Target, a bacterial DUF952 domain-containing protein: MLIFKIFLPDQWKVFTKDGRTRGAPVDISDGYIHFSKASQLMETMSKHFSDYEDLVLAACKTEKFSTDLKWEPSRRGQDFPHLYRELLIADIEWHTNIKKKNGHYSLPEGINEII

Starting binder, a nanobody: AVQLQASGGGFVQPGGSLRLSCAASGFDFGFGALGWFRQAPGKEREFVSAIVWSSGRTYYADSVKGRFTISRDNSKNTVYLQMNSLRAEDTATYYCARIRGIDSESVRDLANVNVWGQGTQVTVSS

This is the structural model for those sequences.
């Protein structure tokens, strides 16, 4: 199963340089890295990322995280994937740039079809 | 671990055709893109083509557009590069690669390659 992390371009640049990250400031404050399922991405982008033109979407396999990944309730009681360790560059299956066009973000085709 | 096996190279005259194959093992369908890079003697590896596994989206270097076609067969975990209208400048060792990026810019970046196959030689000569 794939789960996703949204980065600001500057955060992605630092992450690739360091090879690791404790996440965004909110992740550090909360004590775990916030991820999303594919179905949660559009709402997350509209609620938390609406002021940005460019984002980096990174995909990870849940199998790489094992017991460090927990599914915990958040917005409207939905379970969200939370990572209780640093994220490593080796954990990234793939990444892509996402640009806002005409006030909208577009997700990669077939994002939900990878098993 | 992902392993890539490239095959199908050979000698061909200018204007001829070859088809390269890249068989992948030890991976699942979530791994991003598979592609081809090539290296001529005395040159650095350069991007040729890539296909995003999940979507089937394709990318090509400008030098090969209209002549080369990348395709995939999901049932065989295999990617193909059909090379038509071959030129002397296409002479190189061709490498299959797993790429951790799925957009145009990311698939072309050597830093995003995390698995290389062994090369297969393509020689275009009269």
């Amino acid at each position: 199963m794939l789960i996703f992390k949204i980065f600001l371009p500057d955060q992605w640049k630092v992450f690739t340089k360091d090879g690791r990250t404790r996440g965004a400031p909110v992740d550090i404050s909360d004590g775990y890295i916030h991820f999303s399922k594919a179905s949660q991405l559009m709402e997350t982008m509209s609620k938390h990322f609406s002021d940005y033109e460019d984002l980096v979407l990174a995909a990870c396999k849940t199998e790489k995280f094992s017991t460090d990944l927990k599914w915990e309730p958040s917005r409207r009681g939905q379970d969200f994937p939370h990572l209780y360790r640093e994220l490593l560059i080796a954990d990234i299956e793939w990444h892509t740039n996402i640009k806002k066009k005409n006030g909208h973000y577009s997700l990669p085709e077939g994002i939900n079809e990878i098993i | 671990a992902v392993q890539l096996q490239a095959s199908g190279g050979g000698f061909v005259q200018p204007g001829g055709s070859l088809r390269l194959s890249c068989a992948a093992s030890g991976f699942d369908f979530g791994f991003g893109a598979l592609g081809w890079f090539r290296q001529a003697p005395g040159k650095e590896r350069e991007f040729v083509s890539a296909i995003v596994w999940s979507s089937g989206r394709t990318y090509y270097a400008d030098s090969v557009k209209g002549r080369f076609t990348i395709s995939r067969d999901n049932s065989k975990n295999t990617v193909y590069l059909q090379m038509n209208s071959l030129r002397a400048e296409d002479t190189a060792t061709y490498y299959c690669a797993r790429i951790r990026g799925i957009d145009s810019e990311s698939v072309r970046d050597l830093a995003n390659v995390n698995v290389w196959g062994q090369g297969t030689q393509v020689t275009v000569s009269s």

The site centres on the target strand from Glu93 to Asn97, which the binder's CDR3 meets through hydrogen bonds and packing. CDR1 reaches target Lys61, and CDR2 reaches target Glu109 and Ile114. Numbering is sequential along each chain, not an antibody scheme, and residues are the binder's unless marked as the target's.

All structures and changes in binding are computed predictions, unconfirmed by measurement. Each mutant is compared with the parent sequence, the best design so far.

What happens with F31I and S106N, where Phe31 grazes target Glu93 and Trp94, and Ser106 grazes target His95 and Asn97?

Prediction: The mutant is inferior by the score and is dropped. It cannot be placed reliably on the target, so contacts offer no explanation.

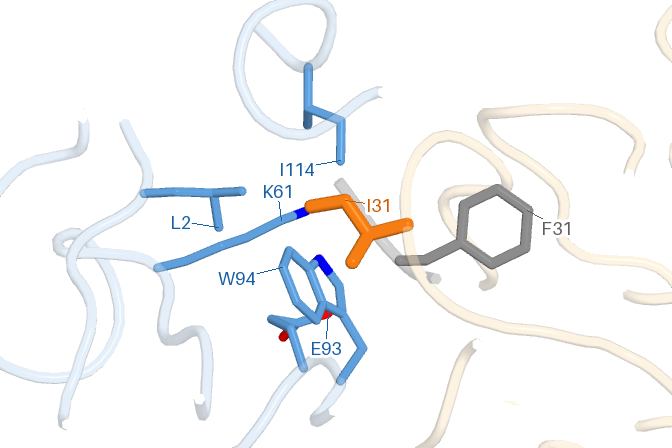
F31I near target Glu93 and Trp94, with the old side chain gray, the new one orange and target residues blue. Dashes in these pictures mark polar contacts in a single prediction; the text follows the consensus of the predictions, so the two can differ.

Arg100 lies against target Glu93 and hydrogen-bonds to target Ile89 and His95, while Asn112 brushes that histidine. What do R100K and N112Q do?

Prediction: By the score, this pair is inferior, and the parent sequence stays. No dependable pose emerges, although both substitutions preserve charge and polarity.

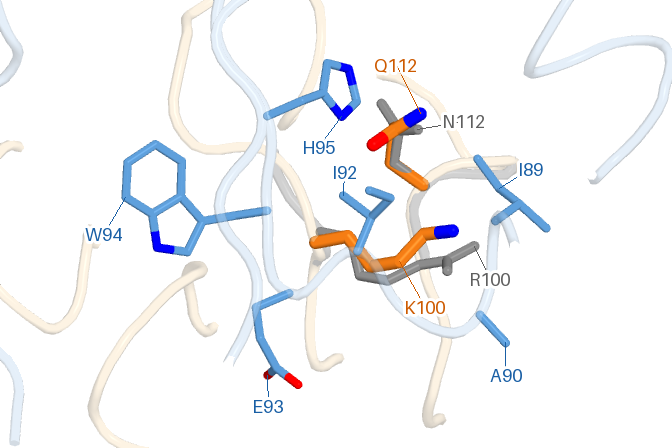
R100K and N112Q, overlaid on the earlier pose, near target Ile89 and His95.

How do G30S, F31Y and A111S fare? Gly30 and Phe31 skim the target around Trp94, and Ala111 has no lasting contact.

Prediction: They give a mutant inferior by the score, which is discarded. Its placement is uncertain, and no single substitution can be blamed.

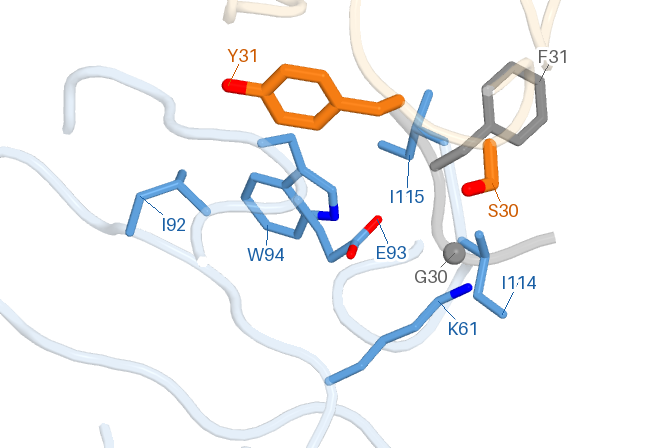
F31Y and G30S near target Glu93, Trp94 and Ile114.

What follows from F31G and S54F, given that Phe31 makes only glancing contacts and Ser54 rests on target Ile114?

Prediction: This mutant is far superior by the score and becomes the parent sequence. Phe54 packs against target Trp94, Gly110, Ile111 and Ile114, and Phe29 gains contact with target Glu113 and Ile114. The new ring probably covers a hydrophobic patch between strand and helix that serine is too small to fill. Gly31 hardly meets the target but may let CDR1 settle; the two effects are not separated.

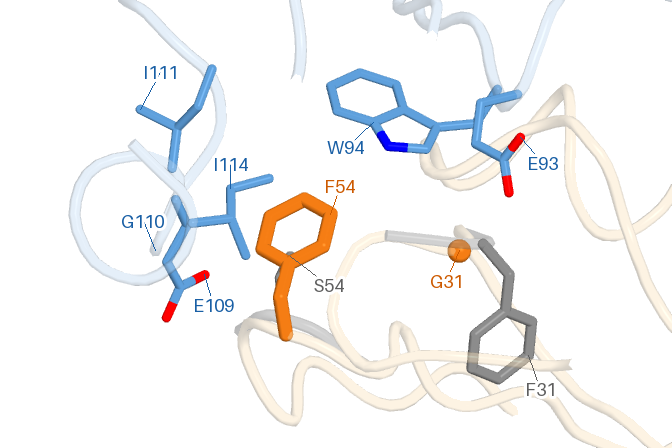
S54F and F31G near target Trp94, Ile111 and Ile114.

With Phe54 on that patch and Ile102 against target Trp94, Thr96 and Pro108, what is the effect of F54I and I102F?

Prediction: The result is far inferior by the score and is not kept. There is no trustworthy pose. Both positions remain hydrophobic, which suggests that shape matters at one or both.

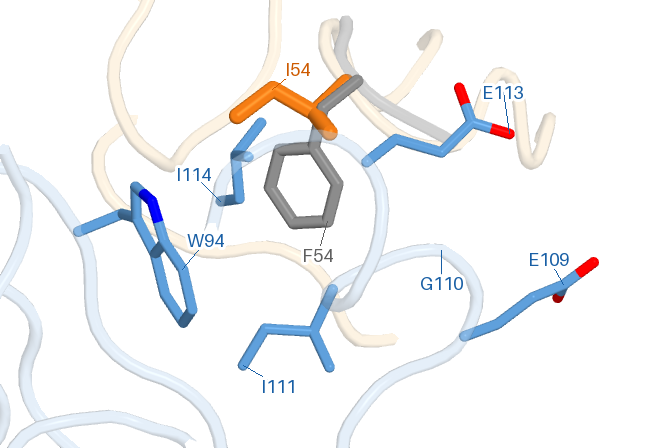
F54I, overlaid on the earlier pose, near target Trp94 and Ile114.

What about F29Y and F54S, which replace two rings lying against target Ile114 and its neighbours?

Prediction: Far inferior by the score, this mutant is set aside. Its contacts are unresolved, but lost Phe54 packing is a plausible cause.

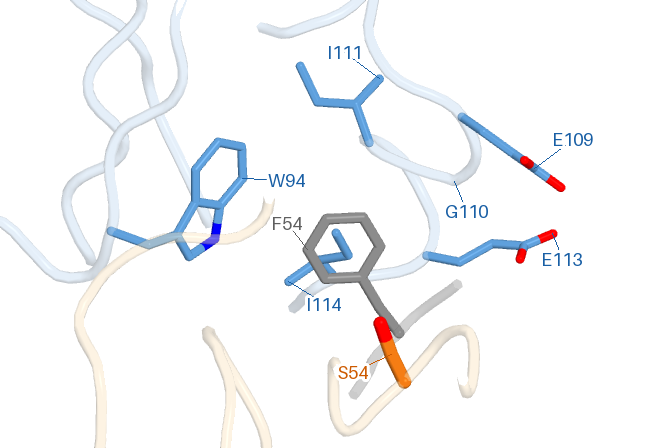
F54S near target Trp94, Ile111 and Ile114.

What if F54S, at the hydrophobic patch, accompanies R100V, replacing the arginine that bonds to the backbone of target Ile89?

Prediction: The parent sequence stands, as the mutant is far inferior by the score. No reliable complex is found. Losing the ring may be enough to explain this, leaving valine's share unknown.

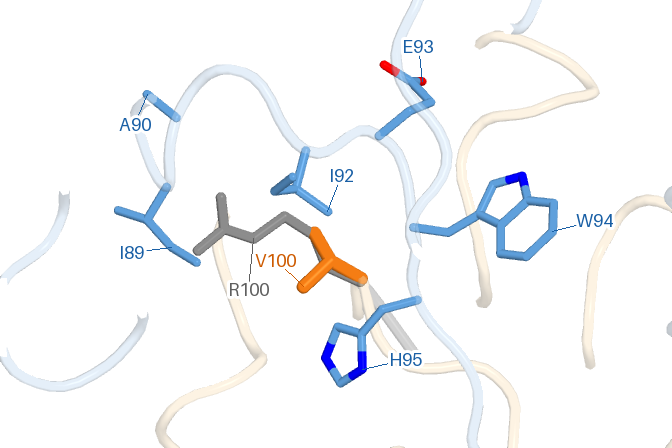
R100V near target Ile89, Ile92 and His95.

How does the binder respond to R100L and N112P, where Arg100 bonds to target Ile89 and His95, and Asn112 lightly touches the latter?

Prediction: It is far inferior by the score, and neither substitution is retained. The pose is uncertain. Proline could distort CDR3, or leucine could fit poorly.

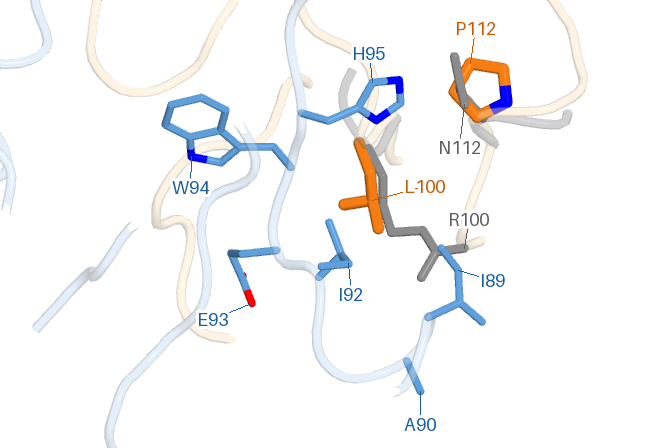
R100L and N112P, overlaid on the earlier pose, near target Ile89 and His95.

Gly31 grazes target Glu93 and Trp94, and Phe54 covers the adjoining patch. What comes of G31P and F54S?

Prediction: By the score the mutant is far inferior, so it is dropped. It has no convincing placement. The missing ring is a likely cost, and proline may also constrain CDR1.

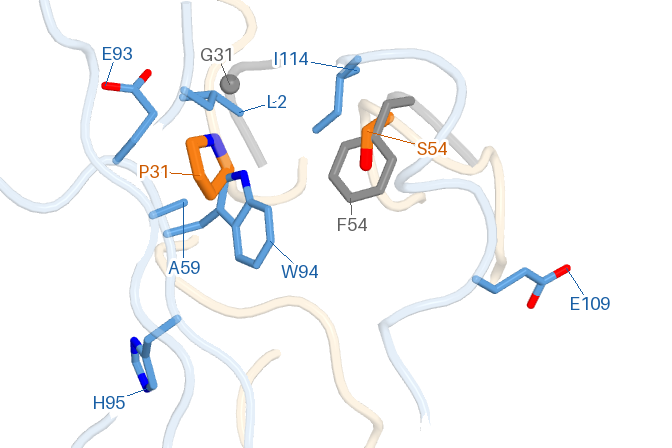
F54S and G31P, overlaid on the earlier pose, near target Trp94 and Ile114.

What do F29S, G30S and S104E change? Phe29 lies on target Glu113 and Ile114, the Gly30 backbone bonds to target Trp94, and Ser104 has no stable contact.

Prediction: The mutant is superior by the score, and all three enter the parent sequence. Ser30 keeps the backbone bond and adds packing against target Leu2 and Ile114, while Ser29 only brushes target Ile114 and Glu104 finds no steady partner. Arg100 trades its bond to target Ile89 for packing against that residue and target Ile92. Asp103 shifts a hydrogen bond from target Thr96 to target Asn97, and Ile102 loses target Pro108. A closer CDR1 fit may help, but G30S also appears in an earlier inferior mutant, so the credit belongs to the combination.

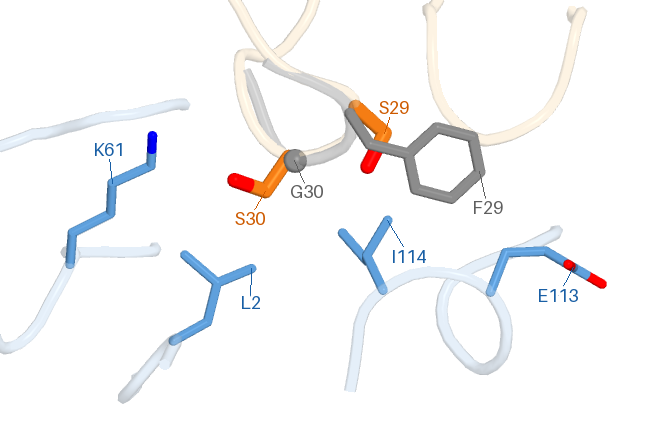
G30S and F29S near target Leu2, Glu113 and Ile114.

Asp28 forms a salt bridge with target Lys61, Gly101 skims target His95, and Asp103 bonds to target Asn97. How do D28K, G101T and D103Y fare?

Prediction: This mutant is far inferior by the score and goes no further. Its pose is unresolved. Lysine may repel target Lys61, and the bulkier CDR3 residues may crowd the strand.

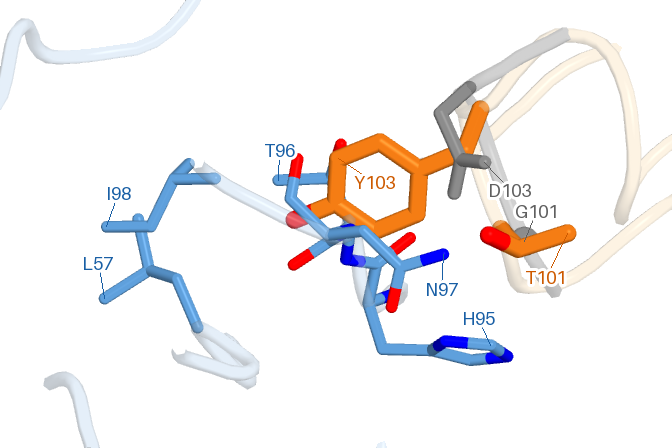
D103Y and G101T, overlaid on the earlier pose, near target His95, Thr96 and Asn97.

What happens with R100M and V107A, when Arg100 rests against target Ile89, Ile92 and His95, and Val107 has no persistent contact?

Prediction: Superior by the score, this mutant becomes the parent sequence. Met100 keeps the same packing and the backbone hydrogen bond to target His95, while Ala107 makes no steady contact. These unchanged contacts do not explain the gain, though a flexible, uncharged side chain may suit the two isoleucines.

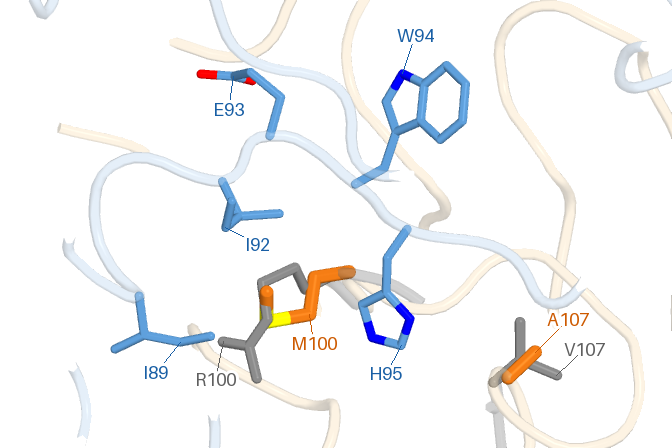
R100M and V107A, with target Ile89, Ile92 and His95.

Ser29 brushes target Ile114, and Phe54 spans the patch from there to target Trp94. What is the effect of S29Y and F54S?

Prediction: The pair is far inferior by the score and is not adopted. Tyr29 adds no packing, and Ser54 retains only target Ile114. Ser30 loses its packing against target Ile114, as does Met100 against target Ile89 and His95, although Ser106 gains a hydrogen bond to target Asn97. This suggests that Phe54 helps seat the wider interface.

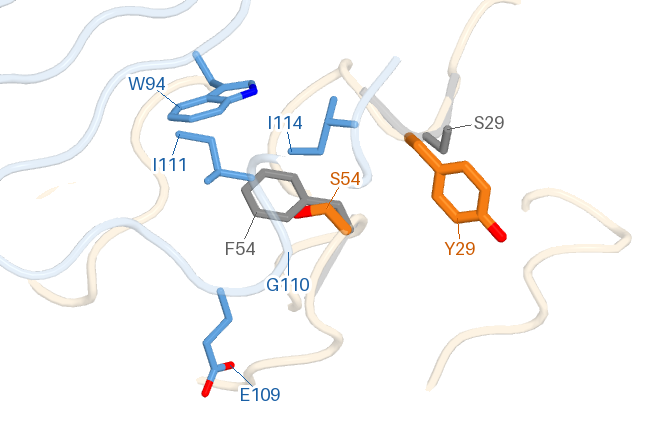
F54S and S29Y near target Trp94, Ile111 and Ile114.

What about G31R and G101L, where Gly31 lightly meets target Glu93 and Trp94, and Gly101 grazes target His95?

Prediction: The mutant is far inferior by the score, leaving the parent sequence in place. It cannot be positioned with confidence. Either glycine may provide clearance or a backbone shape that larger residues cannot.

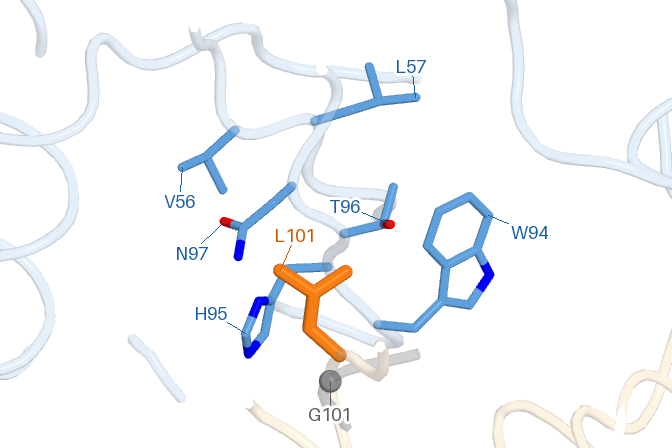
G101L, overlaid on the earlier pose, near target Leu57 and His95.

Asp28 pairs with target Lys61, Gly32 skims target Trp94, and Asp103 contacts target Thr96 and Asn97. What do D28W, G32N and D103T do?

Prediction: By the score this combination is far inferior, and it is discarded. No dependable pose is available, but losing the aspartates' polar contacts is a plausible reason.

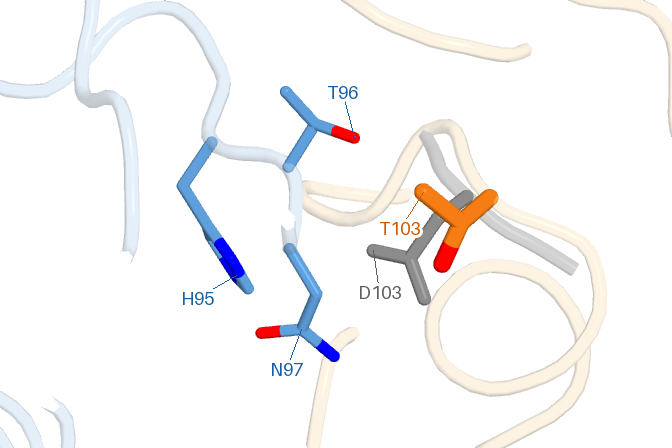
D103T, overlaid on the earlier pose, near target Thr96 and Asn97.

The best design carries F29S, G30S, F31G, S54F, R100M, S104E and V107A, and is far superior to the start by the score.

Its sequence: AVQLQASGGGFVQPGGSLRLSCAASGFDSSGGALGWFRQAPGKEREFVSAIVWFSGRTYYADSVKGRFTISRDNSKNTVYLQMNSLRAEDTATYYCARIMGIDEESARDLANVNVWGQGTQVTVSS

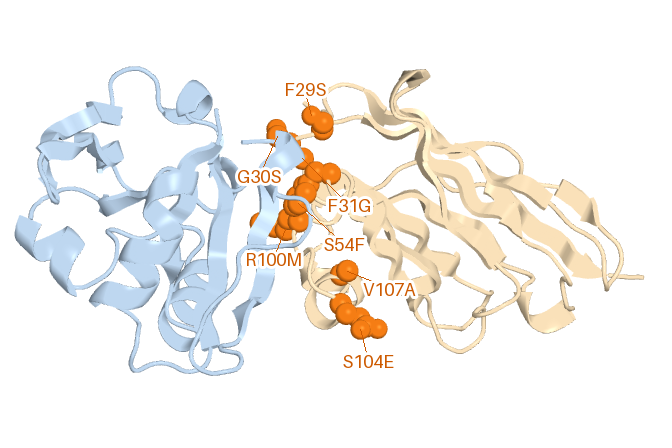
The final complex, with the target pale blue, the binder pale orange and side chains that differ from the start as orange spheres.

What does this target want from a binder?

The predictions favor an aromatic ring at position 54, covering target Trp94, Gly110, Ile111 and Ile114; every mutant that removes it is far inferior. They also favor a CDR3 lying along the target strand, with the backbones of Met100 and Ile102 bonded to target His95. Their hydrophobic side chains lie to either side, Met100 on target Ile89 and Ile92, and Ile102 on target Trp94 and Thr96. In CDR1, the small Ser30 fits against target Leu2 and Ile114.

Polar contacts surround this core in the model. Asp28, Arg57 and Arg98 form salt bridges with target Lys61, Glu109 and Glu93, respectively, while Asp103 and Asn112 hydrogen-bond to target Asn97 and His95.

The predictions disfavor enlarging Gly31 or Gly101, replacing Asp28 or Asp103, and placing proline at 31 or 112. Hydrophobicity alone is no guarantee at 54, 100 or 102. Because every mutant combines substitutions, these preferences for individual positions remain inferences.